Target, an SgcJ/EcaC family oxidoreductase from an unclassified Scytonema (possibly one domain of the protein): MNQENIRVLLEKARDAWVTQNADALVQLFTKDGELIVPGKRWQGQEKIREEIIQFAQQYSNVKIDIKRIIILGNQAVVEWYYEDTEKASGHRNKADDVIVVDFKEGRISRWREYIDTETPANK

Starting binder, an 85-residue minibinder: SEESDAVIAEMRRLYEKAKATDDPKERKKYLKALLDLLNEYAKGLSIINDAFEYFYNNDDDDDEANEIVFILLRVAIREVRRALQ

Predicted starting complex, target first:
């Protein structure tokens, strides 16, 4: 894929995450694509769809600010600022994410997030 | 533990040395030392494997590859610290 197509696809992914649009997000993945966050992994479009729907039941008001996209070959590394609201408590969660994205056949084959929600001084 | 704190401090020192140098050969030396140290204490972490791949598969003066390596290593040090606590 060329760099322009990768950027467009990543912007579509951000928009789908922000709107919690499971169908829009899943279409960006390959049939057997992977979504990976700390401690959890979903493989395949159906599992990813189920996770997005389940997440939207508990969290709202997603905000994403892309800080940087670095593209090299068929991979990208994304740094972004992420916020959401827990529906039950109204608590606002904030994180700095680093995401390593692999592409295959014009789609996302692997989306791996490294999430930082805490200051290192207390760990 | 005092030993774990010393290891994390050395990892951070190597990171900062690599980031501060303008010489690509010296930068590569510090980055290799940091990668080796990370791999010693937490081999098999996916972030360390990703950083290895970018480090070895790209030219020393490829600014984008270098920046990716720095991003991944910063996260890797944090992950190793969490694992050692």

The site lay mostly on the target's strands, where I70, L72, V77, V98 and Y114 offered a nonpolar surface among the polar R68, Q75, E79, R112 and loop residue D116. The binder met it with helices 3 and 4. All structures and outcomes here were computed, so they are plausible guesses rather than measurements. Each design mutated the template, the best-ranked sequence up to that point.

## Design 1

R12→I, Y54→R and R78→Y ranked worse than the starting binder. Y54 had touched target L72 and hydrogen-bonded to target Q75, while R78 had formed a salt bridge with target D116, which tyrosine cannot do. R12, in helix 1, had no regular contact. The variant could not be placed reliably, leaving the cause open.

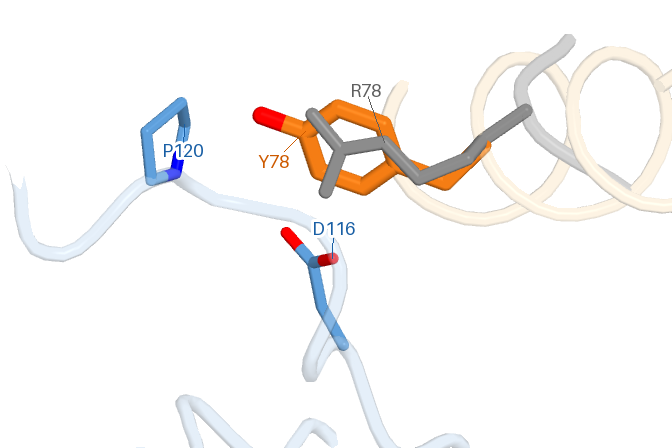
R78→Y near target D116 and P120, with the old side chain gray, the new one orange and the target blue. Only one of the repeated predictions is pictured each time, with dashes for its possible hydrogen bonds; a bond that most other predictions lack is treated as absent in the text.

## Design 2

R12→I, V75→M and R78→K were predicted to destabilize the complex greatly, and the binder's position became uncertain. Lysine kept the charge suited to target D116. Methionine may have been too long for the place V75 occupied against target V98 and Y114.

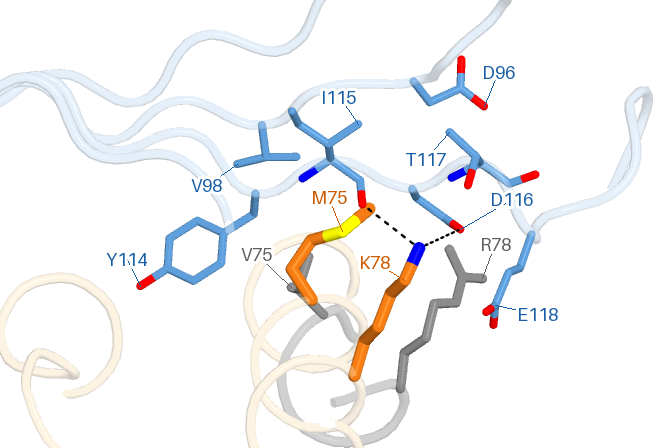
R78→K and V75→M, with target residues including V98, Y114 and D116.

## Design 3

S46→H and I47→V, in helix 3, made a better predicted binder and became the template. Histidine rested against target R112, giving up serine's hydrogen bonds to target R112 and Y114. Valine kept both the packing and the backbone hydrogen bond with target Y114. Serine's bonds therefore seemed dispensable.

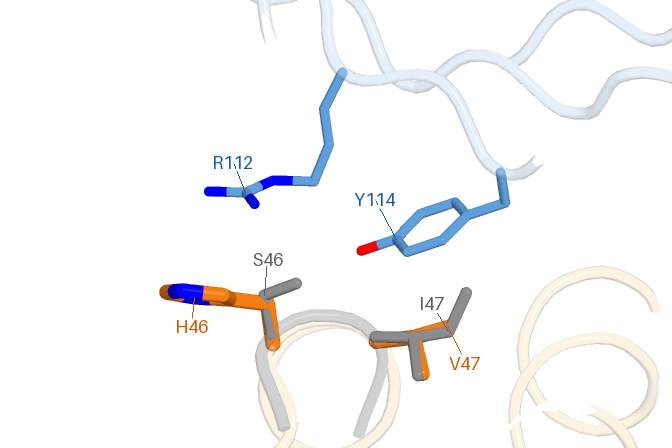
S46→H and I47→V beside target R112 and Y114.

## Design 4

E67→K with L72→Q was expected to reduce affinity sharply. No dependable binding mode emerged. E67 had lain against target I70 and paired with target R68, so lysine probably replaced attraction with repulsion. Binder L72 had only grazed target V100.

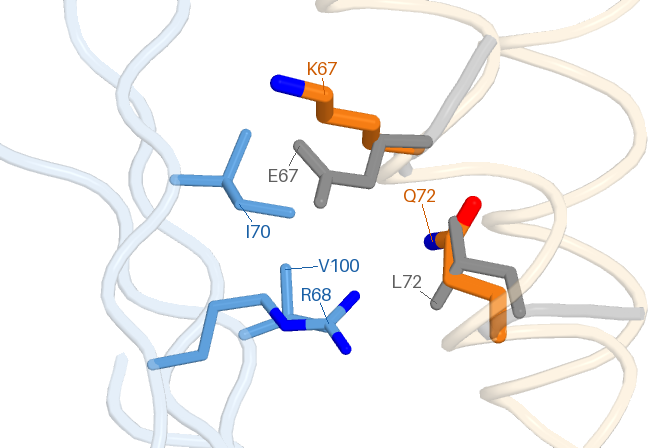
E67→K and L72→Q with target R68, I70 and V100.

## Design 5

L72→Y and R78→Y ranked far worse, with no trustworthy placement. The helix 4 charge facing target D116 was removed, and a bulky ring replaced the leucine near target V100. Either could have been responsible.

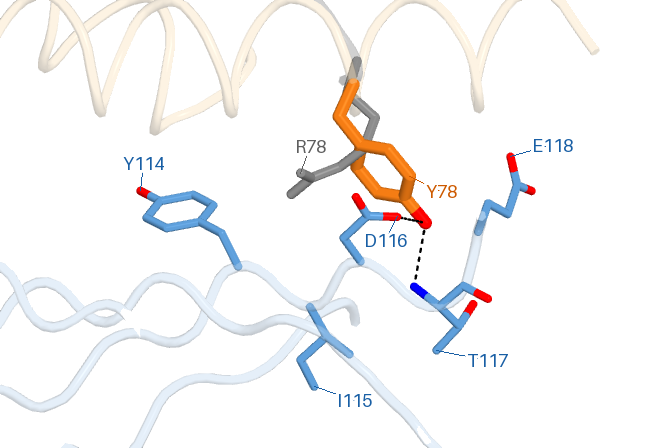
R78→Y beside the target stretch from Y114 to E118.

## Design 6

V47→H, D50→N and L72→Y gave a much poorer predicted binder, whose orientation was unresolved. V47 had sat against target Y114, D50 had brushed target V100 and Y114, and binder L72 had lain near target V100. Two larger side chains may have crowded this patch.

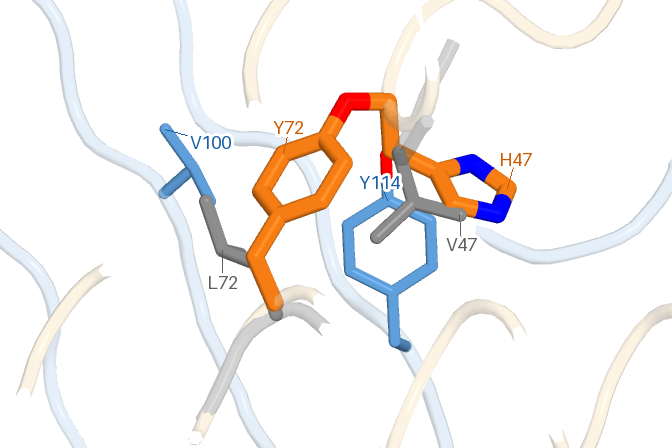
V47→H and L72→Y, laid onto the template's pose, with target V100 and Y114.

## Design 7

H46→A, E53→R and I71→V were predicted to stabilize the complex and were carried forward. A46 kept contact with target R112 and added packing and a backbone hydrogen bond to target Y114. V71 still met target E79 and V98, but no longer R68 or V77. Binder D50 gained a salt bridge to target R110 and a hydrogen bond to target Y114.

Smaller side chains may have let the helices settle better. R53, unlike the uninvolved glutamate before it, put a positive charge near target R110, which did not explain the gain.

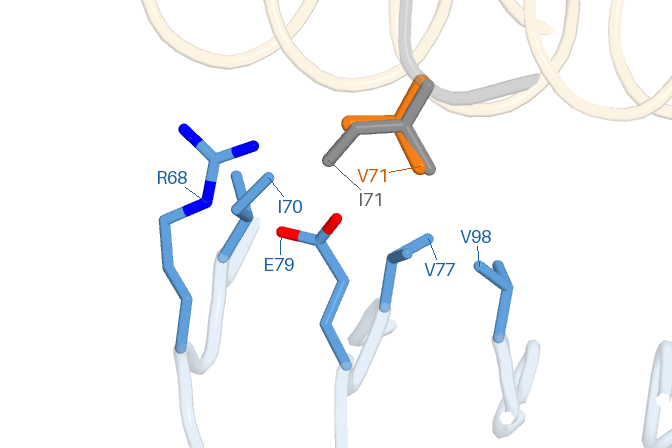
I71→V among target R68, I70, V77, E79 and V98.

## Design 8

Y54→Q and E64→L were expected to hurt binding. Glutamine hydrogen-bonded to target Q75 but lost tyrosine's packing with target L72. L64 only skimmed target I70, I71 and L72, whereas glutamate had rested on I70. A46 also lost its backbone bond to target Y114. The new polar contact apparently could not offset these losses.

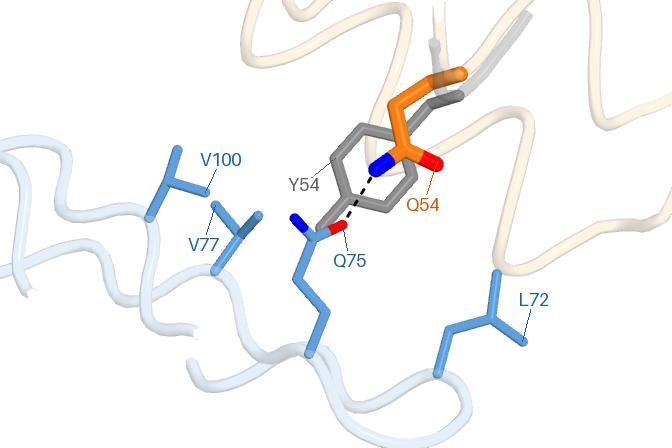
Y54→Q with target L72, Q75, V77 and V100.

## Design 9

L72→V and V75→I ranked far worse. I75 still met target V98 and Y114, while position 72 traded light contact with target V98, V100 and Y114 for light contact with target V77. Elsewhere, A46 lost its hold on target Y114, and E64 on target I70. Even these conservative mutations seemed to shift how both helices sat.

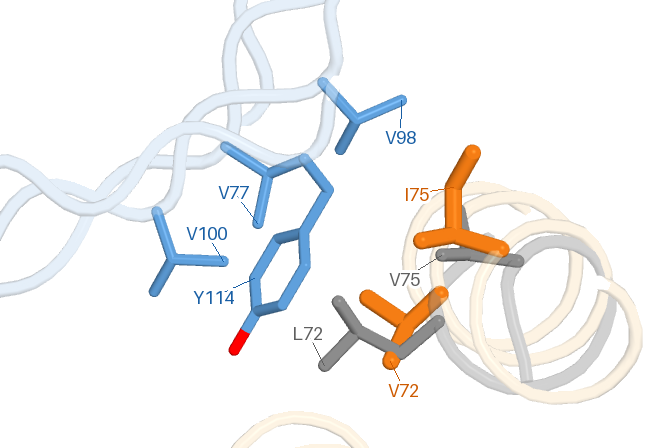
V75→I and L72→V with target V77, V98, V100 and Y114.

## Design 10

E67→I, R74→F and R82→K were predicted to destabilize the complex severely. I67 stayed against target I70, but the salt bridge to target R68 vanished. F74 made no lasting contact, forfeiting arginine's bridge to target E79. Position 82 remained marginal, near target E118 instead of I115. The lost charge pairs were the likeliest cause.

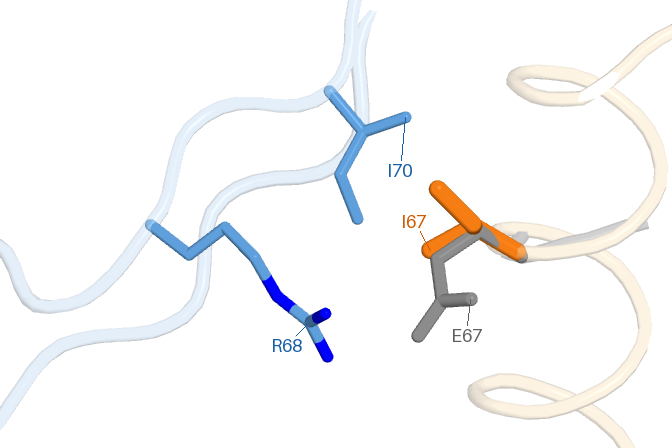
E67→I beside target R68 and I70.

## Design 11

A large drop in affinity was predicted for R53→S, L72→N and E79→L, and the binder found no reliable position. Serine removed a like charge near target R110, and binder E79 had only brushed target Y114. Asparagine may have suited the nonpolar surroundings of position 72 poorly, though this was not isolated.

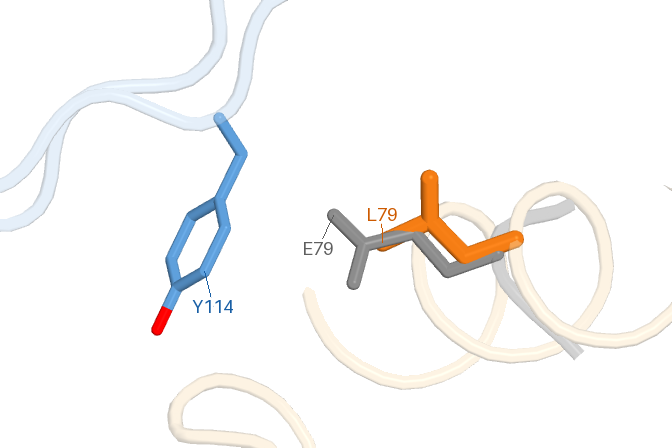
Binder E79→L, laid onto the template's pose, near target Y114.

## Design 12

E67→R and L72→R made a far poorer predicted binder, with no credible placement. The first put a positive charge where glutamate had paired with target R68. The second put one near target V98, V100 and Y114, where burying it would probably be costly.

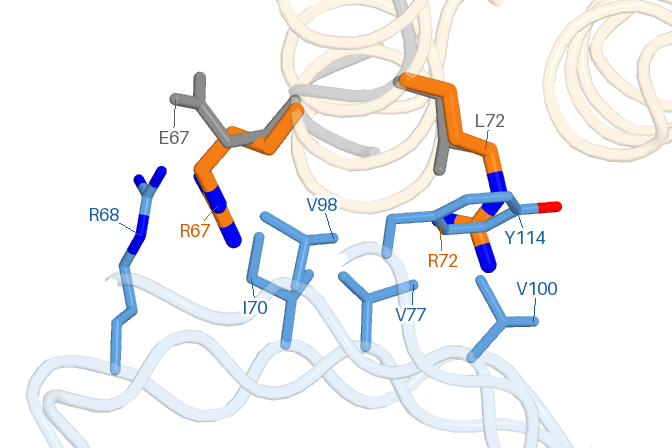
E67→R and L72→R, laid onto the template's pose, with target residues including R68, I70, V98 and Y114.

## Design 13

D62→S, E67→Q and I77→A ranked far worse and left the binding mode uncertain. Loop residue D62 had hardly reached target L72, and binder I77 had no persistent target contact. Glutamine kept glutamate's shape without its charge, again suggesting that pairing with target R68 mattered.

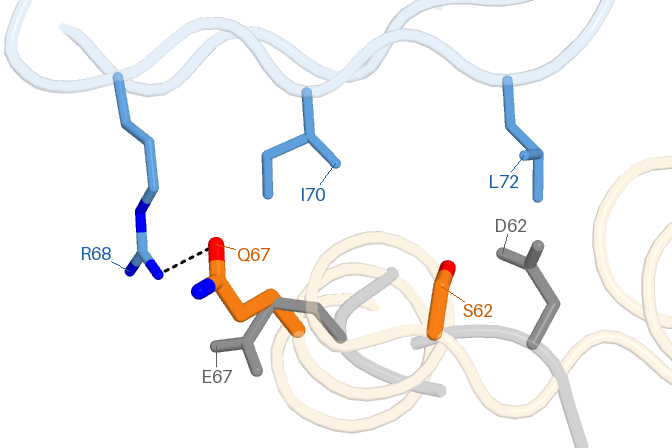
E67→Q and D62→S with target R68, I70 and L72.

## Design 14

V47→W and D62→M were expected to hurt binding badly. The complex could not be modelled with confidence. D62 had been peripheral, but V47 had lain directly against target Y114, where tryptophan, like histidine earlier, may not have fitted.

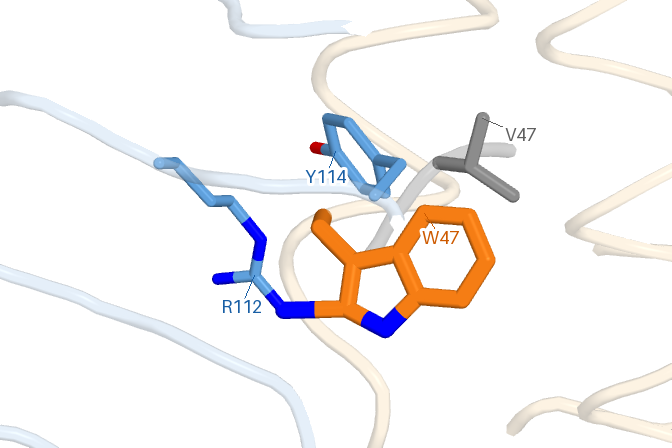
V47→W beside target R112 and Y114.

## Design 15

Y54→I and R78→K were expected to enhance affinity, and this design became the template. I54 touched target L72 and Q75 more lightly than tyrosine had. K78 kept the salt bridge to target D116 with less packing. These contacts did not explain the gain, but lysine's tolerance here pointed to R12→I or V75→M as the problem in design 2.

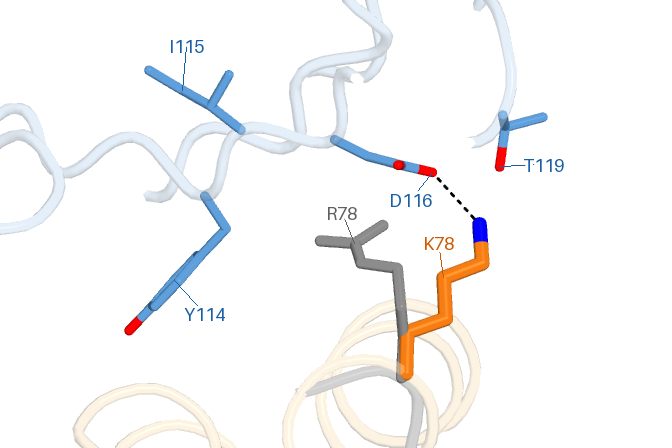
R78→K with target Y114, I115, D116 and T119.

## Design 16

K28→R, D50→E and F52→R ranked better and formed the next template. Positions 28 and 52 had no regular target contact before or after. The longer E50 hydrogen-bonded to target Q75 and lay against target V100, giving up aspartate's links to target R110 and Y114.

Target D116 gained a salt bridge from R74, packing from V75 and a hydrogen bond from K78 to its backbone. This may have outweighed the loss of V47's backbone bond to target Y114 and R82's bridges to target D116 and E118.

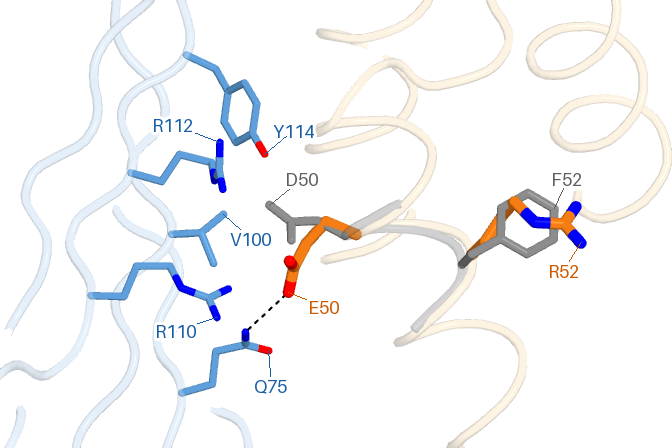
D50→E and F52→R with target Q75, V100, R110, R112 and Y114.

## Design 17

A46→S, R74→Y and R81→F gave a poorer predicted binder. Serine hydrogen-bonded to target R112 and Y114, which alanine had by then only grazed, and V47 regained its backbone bond. However, Y74 lost arginine's bridges to target E79 and D116, and F81 lost slight contact with target E118 and P120. V75 and K78 also loosened from that loop. The helix 4 losses probably dominated.

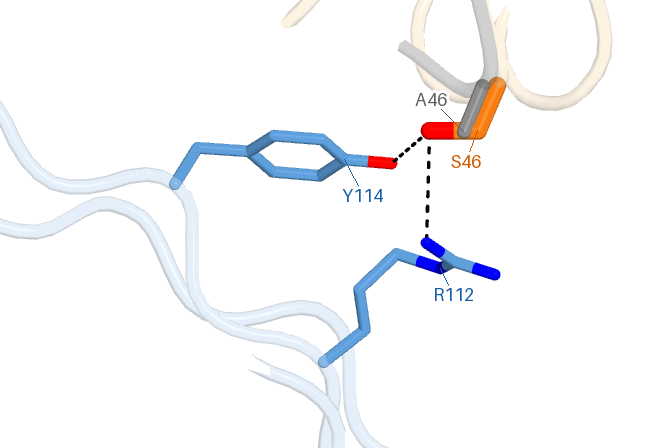
A46→S beside target R112 and Y114.

## Design 18

R27→K and L31→I, in helix 2, were predicted to destabilize the complex. Neither position had lasting target contact in either form, so any effect was presumably indirect. The added links from R74, V75 and K78 to target D116 disappeared, although V47's backbone bond to target Y114 and R82's bridge to target D116 returned.

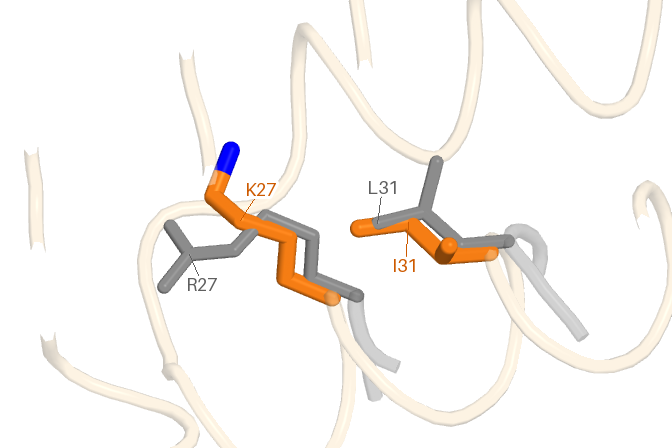
R27→K and L31→I, with no target residue close enough to be drawn.

## The best design and what the target favored

Design 16 ranked best, far above the start, with a confidently predicted interface. It carried K28→R, S46→A, I47→V, D50→E, F52→R, E53→R, Y54→I, I71→V and R78→K.

Final binder: SEESDAVIAEMRRLYEKAKATDDPKERRKYLKALLDLLNEYAKGLAVINEARRIFYNNDDDDDEANEIVFVLLRVAIKEVRRALQ

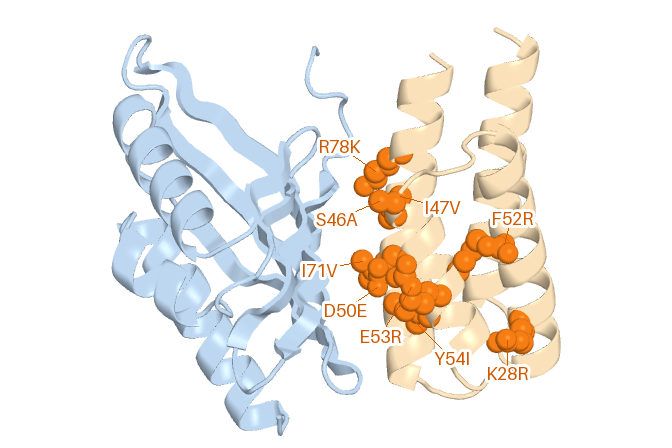
The final complex, with the target pale blue, the binder pale orange and side chains that differ from the start as orange spheres.

Mutations always came in groups, so the preferences at single positions remained inferences. The predictions favored a compact nonpolar center: binder V47 against target Y114, V71 and V75 over target V98, and A65 and I68 at target L72, with I68 also covering I70 and V77. On helix 3, the best design used alanine at 46, glutamate at 50 to reach target Q75, and isoleucine at 54.

Around that center, the predictions favored complementary charges on helix 4: glutamate at 67 for target R68, arginine at 74 for target E79 and D116, and lysine or arginine at 78 for target D116. R82 added contact with target I115 and the backbone of T117.

They argued against rings at binder positions 47, 74 and 78, enlarging V75, and neutralizing or reversing E67. Binder L72 also looked worth keeping: despite its light contacts, every design that replaced it ranked far worse.